Student: Which surface of the target does this binder cover?

Tutor: Mainly a β-sheet and one of its exposed edges, on the sensor histidine kinase YpdA from Lachnospiraceae. The binder's first strand pairs with that edge, while its helices lie across aromatic and charged side chains on the sheet. Every structure and binding outcome here is a prediction, not a measurement.

Student: The target sequence is MEWATDTVEIGREMEFVEAYLVLQKYRFGDRLSYDLDVEKKCLNIEIPKLSVVTFVENACIHGIENKTTQGWIFVRIYIEKEDLCIEVEDTGNGMEENEHQKLLDLMRDASIDRLKEKGRVGIINACLRLKMVTDNQVKFALESEKGVGTMVQIRIPYDRK

The starting binder, a 63-residue minibinder, is HLYVQYLSPADQADPILRDFFSRLREAAERGERTDPALERALAAQGFASRKELRRYINRVYNQ

Folding the sequences together gives this model.
């Protein structure tokens, strides 16, 4: 763990997310809205550095940047049924079914060999780090519909010792 | 909760979005659990799911 991946507390990670979104607000103005909600007990949980901001950046680049109308980005981090849940949701362009399935497969099967694929390198790297830190216990879900938006869910078993 | 919300004038002009986001903010300020609060805010506006909310948002802004 400490040899392979830097970790930070979620509270610190959210500082990276906020800084990123402030910069995107200057680019997009009133076309970008966002709602960030992190339950207090999640703030001190450690995750790989840049895990959340990478998905937020992806939501902006692939979901909002190419829209001519306003878009929303939601980030929700909470505990549910003994799992840490991290959700990044956008109202961007969404994906066709084949693109949706291909991305979900890449997230679940993230590996060093997959880093050779062009595009989505940041997402693949983030998923690989999450798998390494959680000993492959992390679960990924992806909901997307063209013209409606995308939601990525990351679920990690949470142990309250 | 760490809670940060940035709404546009268009979001605030739409009564459904304004009410939905106010409910989320107030729930977070009261320390309510995130997932049940989201479900209640969706239900208050007649949305069966967050996907329906996404469709509504796109419809409002793509007019």

Each mutant is built on and compared with the best design so far, the reference. First come Y3W and F21Y together. Binder Y3 hydrogen-bonds to target D35 and lies against D37, while binder F21 rests on target W72 and F74. Briefly, what happens to binding?

Tutor: The pair is predicted to impair it severely. No reliable pose emerges, so neither mutation can be singled out.

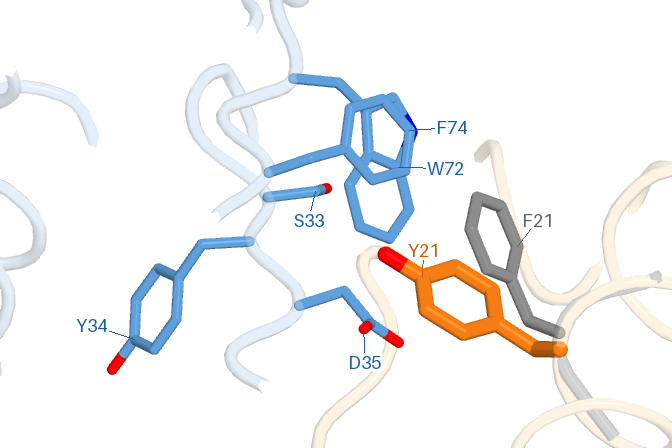
F21Y overlaid on the reference pose near target D35, W72 and F74, with the old side chain gray, the new one orange and target residues blue. Only one of the repeated predictions is pictured each time, with dashes for its possible hydrogen bonds; a bond that most other predictions lack is treated as absent in the text.

Student: Binder T34 hydrogen-bonds to target E39 and sits against R76 and Y78. After T34L, does binding go down?

Tutor: Yes, predicted binding drops steeply, and the binder's placement becomes uncertain. Leucine lacks threonine's hydroxyl, which may be needed beside this acid.

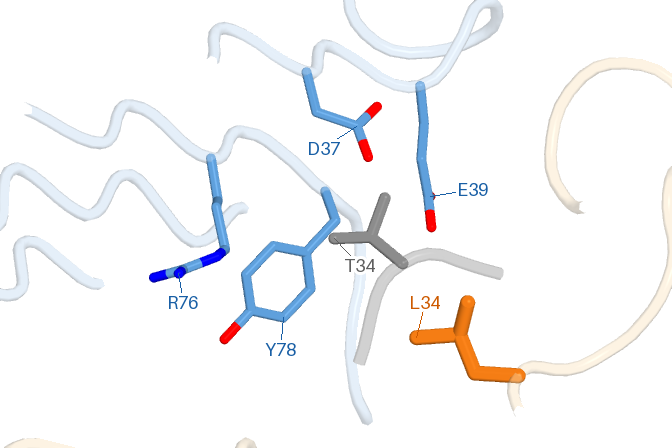
T34L overlaid on the reference pose near target D37, E39, R76 and Y78.

Student: Binder Y3 touches target D35 and D37, and binder S8 touches target D30 and hydrogen-bonds to Q70. Is binding impaired by Y3M with S8D?

Tutor: Yes, badly, in the prediction. The binder docks differently, and neither new residue keeps a steady contact. Losing the tyrosine or putting an acid beside target D30 could be responsible.

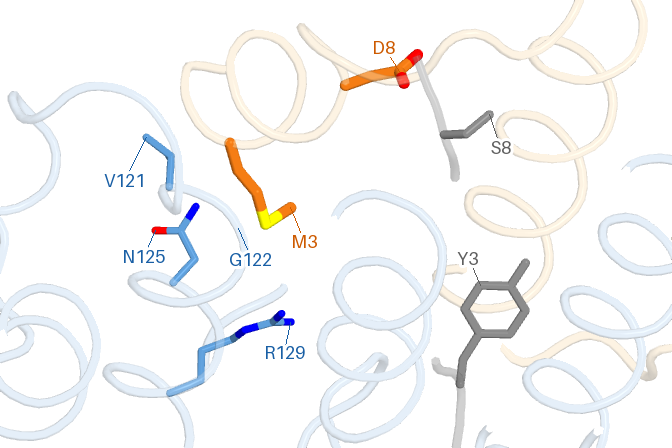
Y3M and S8D, with the old binder overlaid on the mutant's pose and target V121, G122, N125 and R129 drawn.

Student: Binder Q5 hydrogen-bonds to target D35. Summarise the binding consequence of Q5N.

Tutor: Enhanced predicted binding, so this becomes the reference. Asparagine keeps the hydrogen bond and also nestles against target D35. The shorter amide probably fits the strand edge more snugly, although a few contacts elsewhere are lost.

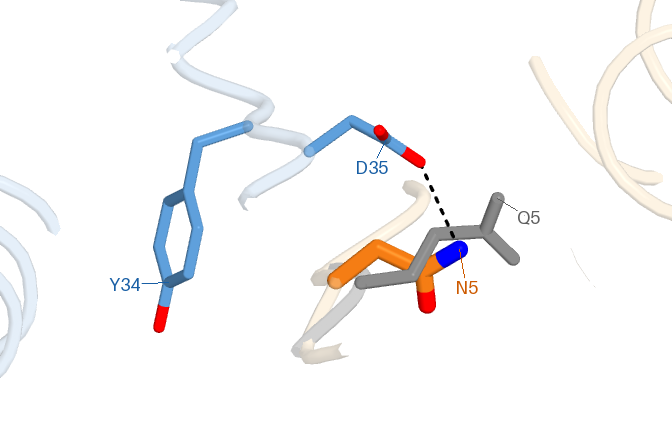
Q5N beside target Y34 and D35.

Student: Now T34L on this reference, where the threonine still meets target E39, R76 and Y78. The effect, briefly?

Tutor: Again it greatly impairs predicted binding, leaving no trustworthy pose. Failure on both backgrounds supports a role for the small polar side chain.

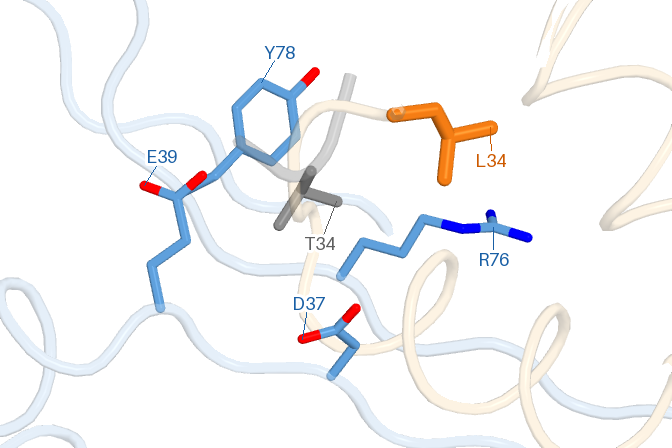
T34L overlaid on the reference pose beside target D37, E39, R76 and Y78.

Student: Binder Y3 hydrogen-bonds to target D35, and binder F21 touches target D35, W72 and F74. Does binding fall after Y3F with F21I?

Tutor: Yes, it is predicted to fall sharply, with no dependable pose. One mutation removes a hydroxyl and the other an aromatic ring, and either loss might matter.

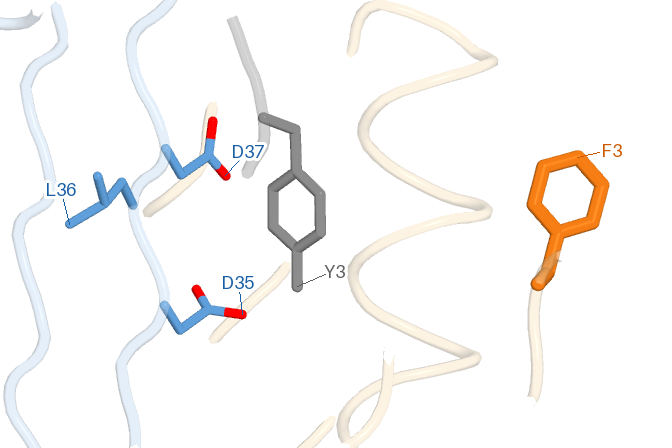
Y3F overlaid on the reference pose near target D35, L36 and D37.

Student: Binder L2 pairs backbones with target V38 and touches L43, while binder L7 leans on target W72. Do L2W and L7F together impair binding?

Tutor: Yes, the modelled binding is weaker. The tryptophan adds contacts with target M14 and L36, and the phenylalanine stays on W72. Binder N5 loses its packing against target D35, but the contacts offer no clear explanation.

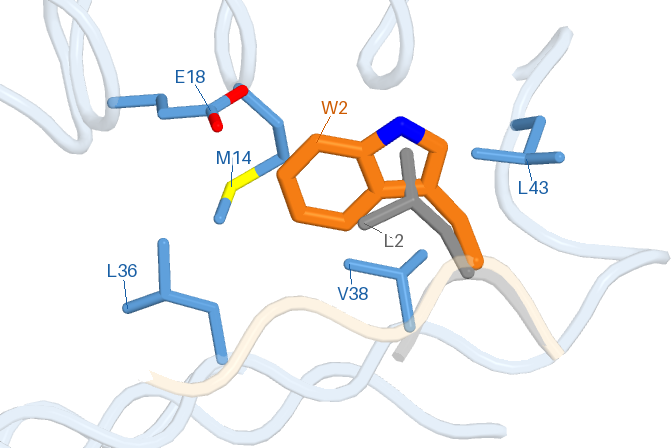
L2W among target M14, E18, L36, V38 and L43.

Student: Binder K51 forms a salt bridge with target E145. Sum up K51E for me.

Tutor: Greatly reduced predicted binding. The binder adopts another pose, where the glutamate has no stable partner. Reversing the charge probably turns attraction to target E145 into repulsion.

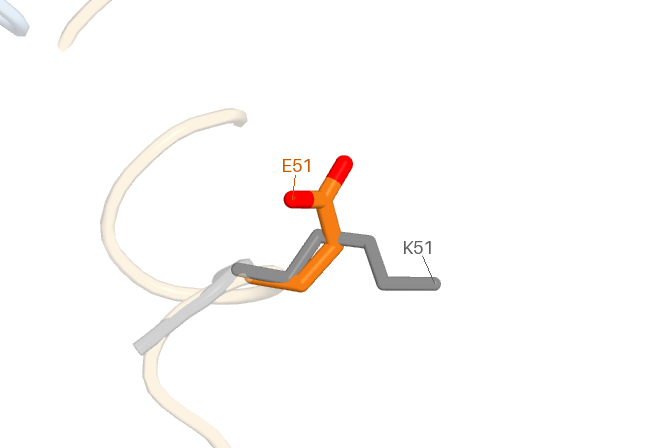
K51E, with the old binder overlaid on the mutant's pose.

Student: Binder A28 only grazes target D37. In brief, A28E and binding?

Tutor: It impairs it, according to the prediction. The glutamate finds no lasting contact, and its negative charge may be unwelcome near target D37.

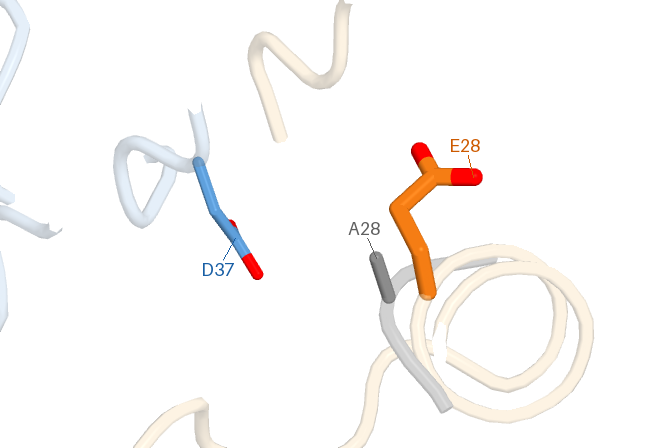
A28E near target D37.

Student: Binder R50 forms a salt bridge with target E87 and touches M151, but lies near the positive R76. After R50M, does binding decline?

Tutor: Yes, predicted binding declines drastically, and no convincing pose remains. The bridge to target E87 seems worth more than relief from the neighboring positive charge.

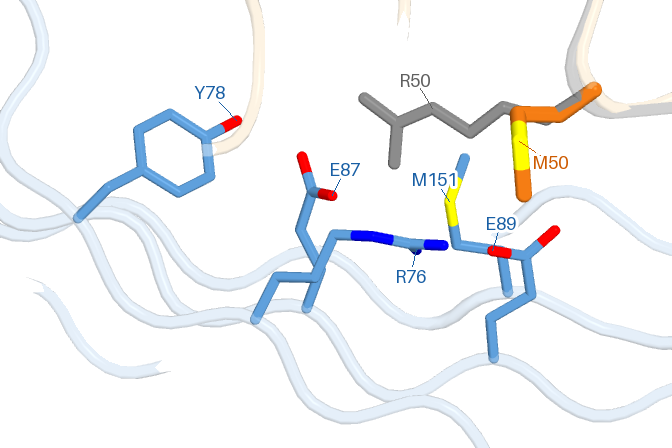
R50M overlaid on the reference pose among target R76, Y78, E87, E89 and M151.

Student: Back to binder L2, against target V38 and L43. Is binding impaired by L2Y?

Tutor: No, it is predicted to be roughly preserved, and the reference stays. Tyrosine keeps the backbone pairing, reaches target M14 and L36, and hydrogen-bonds to E18. There is evidently room for a ring, but the extra contacts bring no clear benefit.

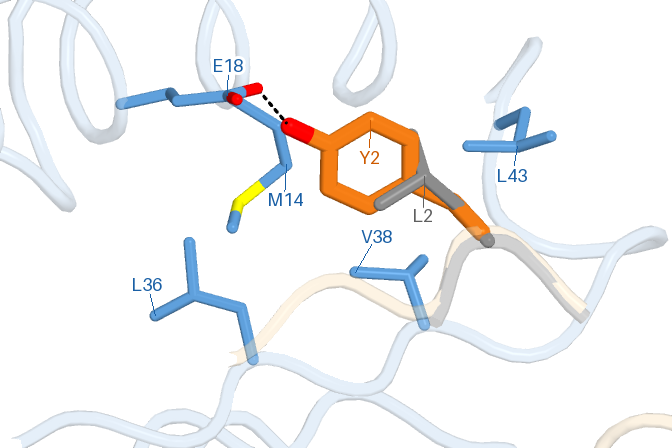
L2Y among target M14, E18, L36, V38 and L43.

Student: Next, L2M with R55N. Binder L2 meets target V38 and L43, and binder R55 forms a salt bridge with target E145 and touches V148. Summarise the consequence.

Tutor: Much weaker computed binding, without a credible pose. Asparagine cannot make that salt bridge, though this pair alone cannot assign the blame.

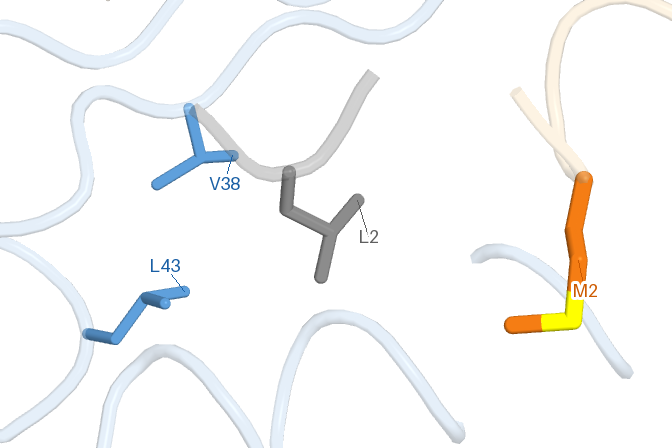
L2M overlaid on the reference pose near target V38 and L43.

Student: And briefly, L2M alone, replacing the same leucine beside target V38 and L43?

Tutor: Essentially no predicted effect, so the reference stands. Methionine keeps the backbone pairing and lies against target M14, L36 and V38. That points to R55N as the likely cause of the previous loss.

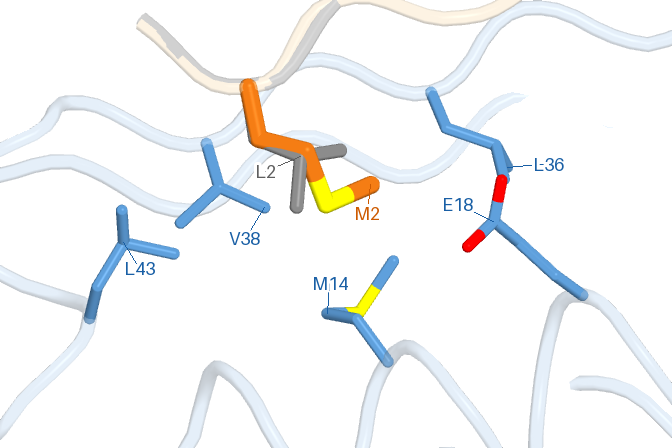
L2M among target M14, E18, L36, V38 and L43.

Student: Binder L24 scarcely reaches target D35, and the binder's own D35 sits near target E80. After L24R with D35L, does binding go down?

Tutor: No, predicted binding goes up instead, and both mutations join Q5N in the reference. Binder R24 forms a salt bridge with target D37, while binder L35 settles against target Y78 and E80. Adding an attraction and removing a repulsion both plausibly suit this acidic surface, but their shares cannot be separated.

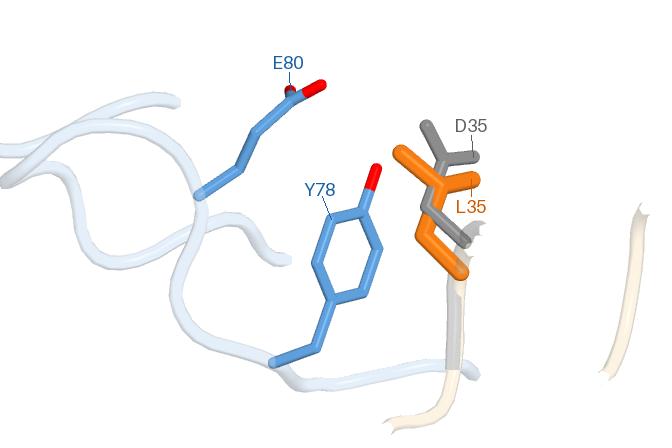
Binder D35L beside target Y78 and E80.

Student: Binder Y3 still lies on target D35 and D37, hydrogen-bonding to the former. Does Y3W alone impair binding?

Tutor: Yes, the prediction is weaker. Tryptophan keeps a hydrogen bond to target D35 but no longer packs against it. Tyrosine's shape may fit better between the two acids.

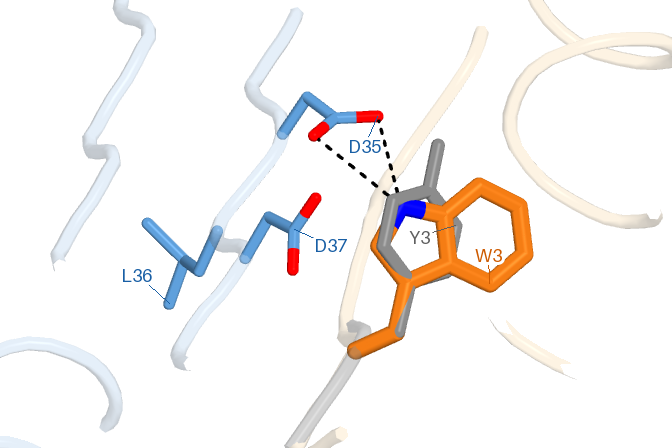
Y3W beside target D35, L36 and D37.

Student: In this reference, binder L2 touches target M14 and V38, and binder N5 hydrogen-bonds to target D35. Summarise L2V with N5S.

Tutor: Reduced predicted binding. Valine keeps the backbone pairing but touches target L43 instead of M14 and V38, and serine hardly reaches Y34 or D35. Either side chain may be too short.

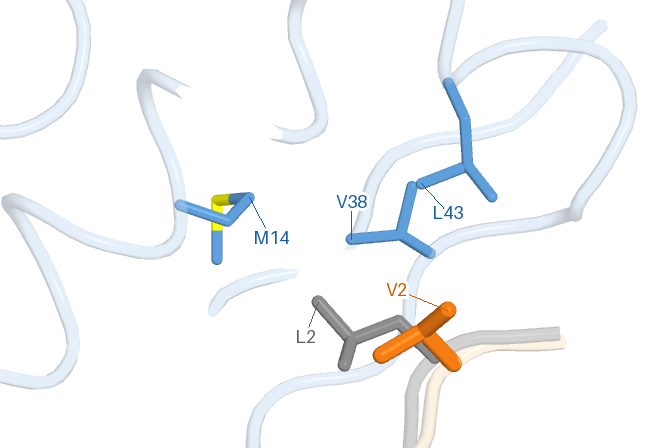
L2V near target M14, V38 and L43.

Student: Binder V4 pairs backbones with target L36. Binder D11 hydrogen-bonds to target S33 and W72. Briefly, V4L with D11F and binding?

Tutor: They impair it in the prediction. Leucine adds packing on target E18 and L36, and phenylalanine lies against S33, Q70 and W72. However, the aspartate's hydrogen bonds disappear, as does the one from binder N5, which may outweigh the added packing.

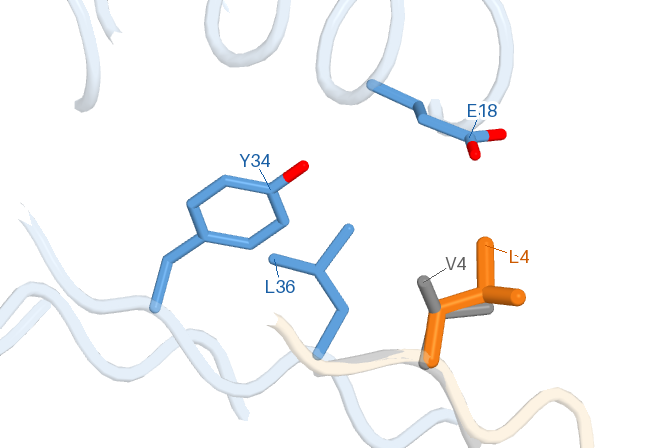
V4L beside target E18, Y34 and L36.

Student: Binder D11 has those same bonds, and binder T34 meets target D37, E39, R76 and Y78. Does binding drop after D11P with T34W?

Tutor: Yes, predicted binding drops heavily. Tryptophan retains the threonine's partners, but proline makes no steady contact. The pose shifts, and the strand slips by two residues, pairing binder V4 with target V38. Perhaps the aspartate helps hold the strand in register, though the bulky tryptophan could also displace it.

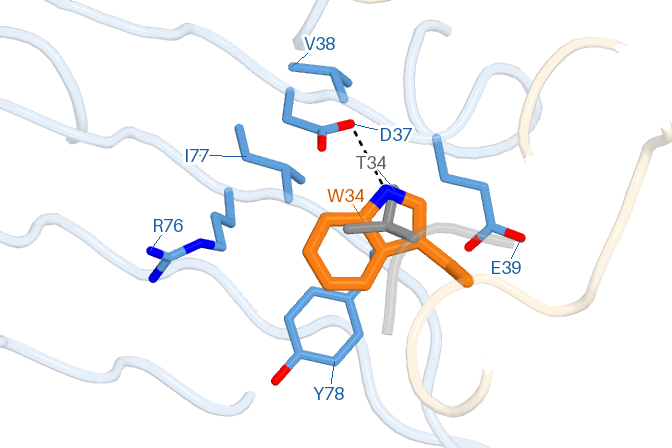
T34W among target D37, E39, R76 and Y78.

Student: Binder N5 hydrogen-bonds to target D35, and binder D11 to target S33 and W72. Is binding impaired by N5H with D11W?

Tutor: Yes, strongly, as modelled. Histidine still touches target D35 and tryptophan touches W72, but neither hydrogen-bonds to the target. Ring packing seems a poor substitute for these polar links.

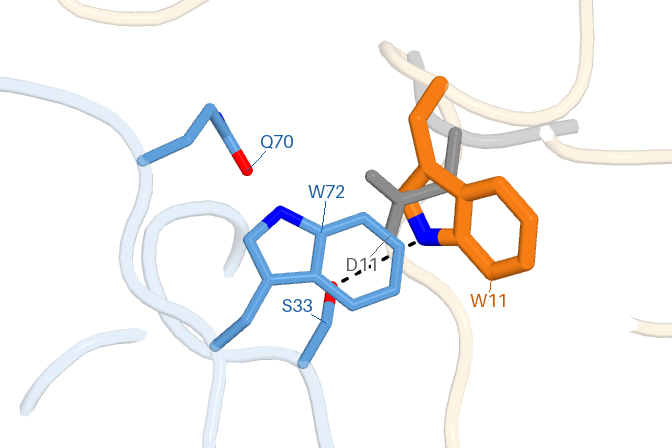
D11W near target S33, Q70 and W72.

Student: Which design is best overall?

Tutor: The one carrying Q5N, L24R and D35L. It has a confidently modelled interface and is predicted to bind far better than the starting binder.

Its sequence is HLYVNYLSPADQADPILRDFFSRRREAAERGERTLPALERALAAQGFASRKELRRYINRVYNQ

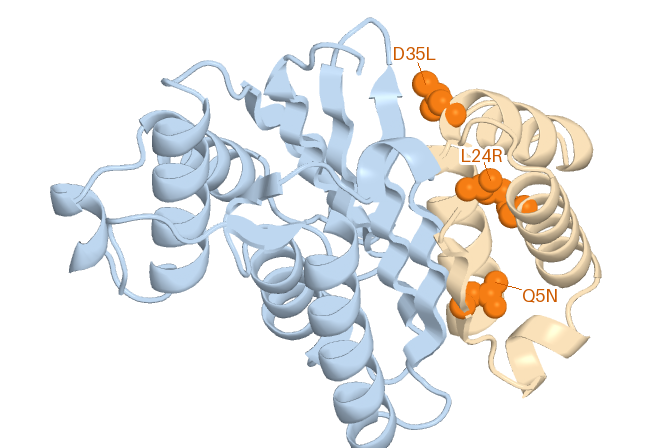
The final complex, with the target pale blue, the binder pale orange and the side chains that differ from the start as orange spheres.

Student: So what does this target want from a binder?

Tutor: The predictions favor a strand whose positions 2, 4 and 6 pair with target V38, L36 and Y34. Binder position 2 accepts leucine, methionine or tyrosine, while tyrosine at 3 and asparagine at 5 best suit target D35.

They also favor positive side chains facing the target's acids: binder R50 at E87, K51 and R55 at E145, and probably R24 at D37. Binder R54 bridges to target E89 and E143, though it is never varied.

Small polar residues appear preferable at binder 11 and 34, as do phenylalanine at 21, against target W72 and F74, and leucine at 35, against target Y78. The evidence for 11, 21, 24 and 35 comes only from paired mutations.

The predictions argue against placing acids near target D37 or E145, removing the final helix's salt bridges, or trading hydrogen bonds for bulk.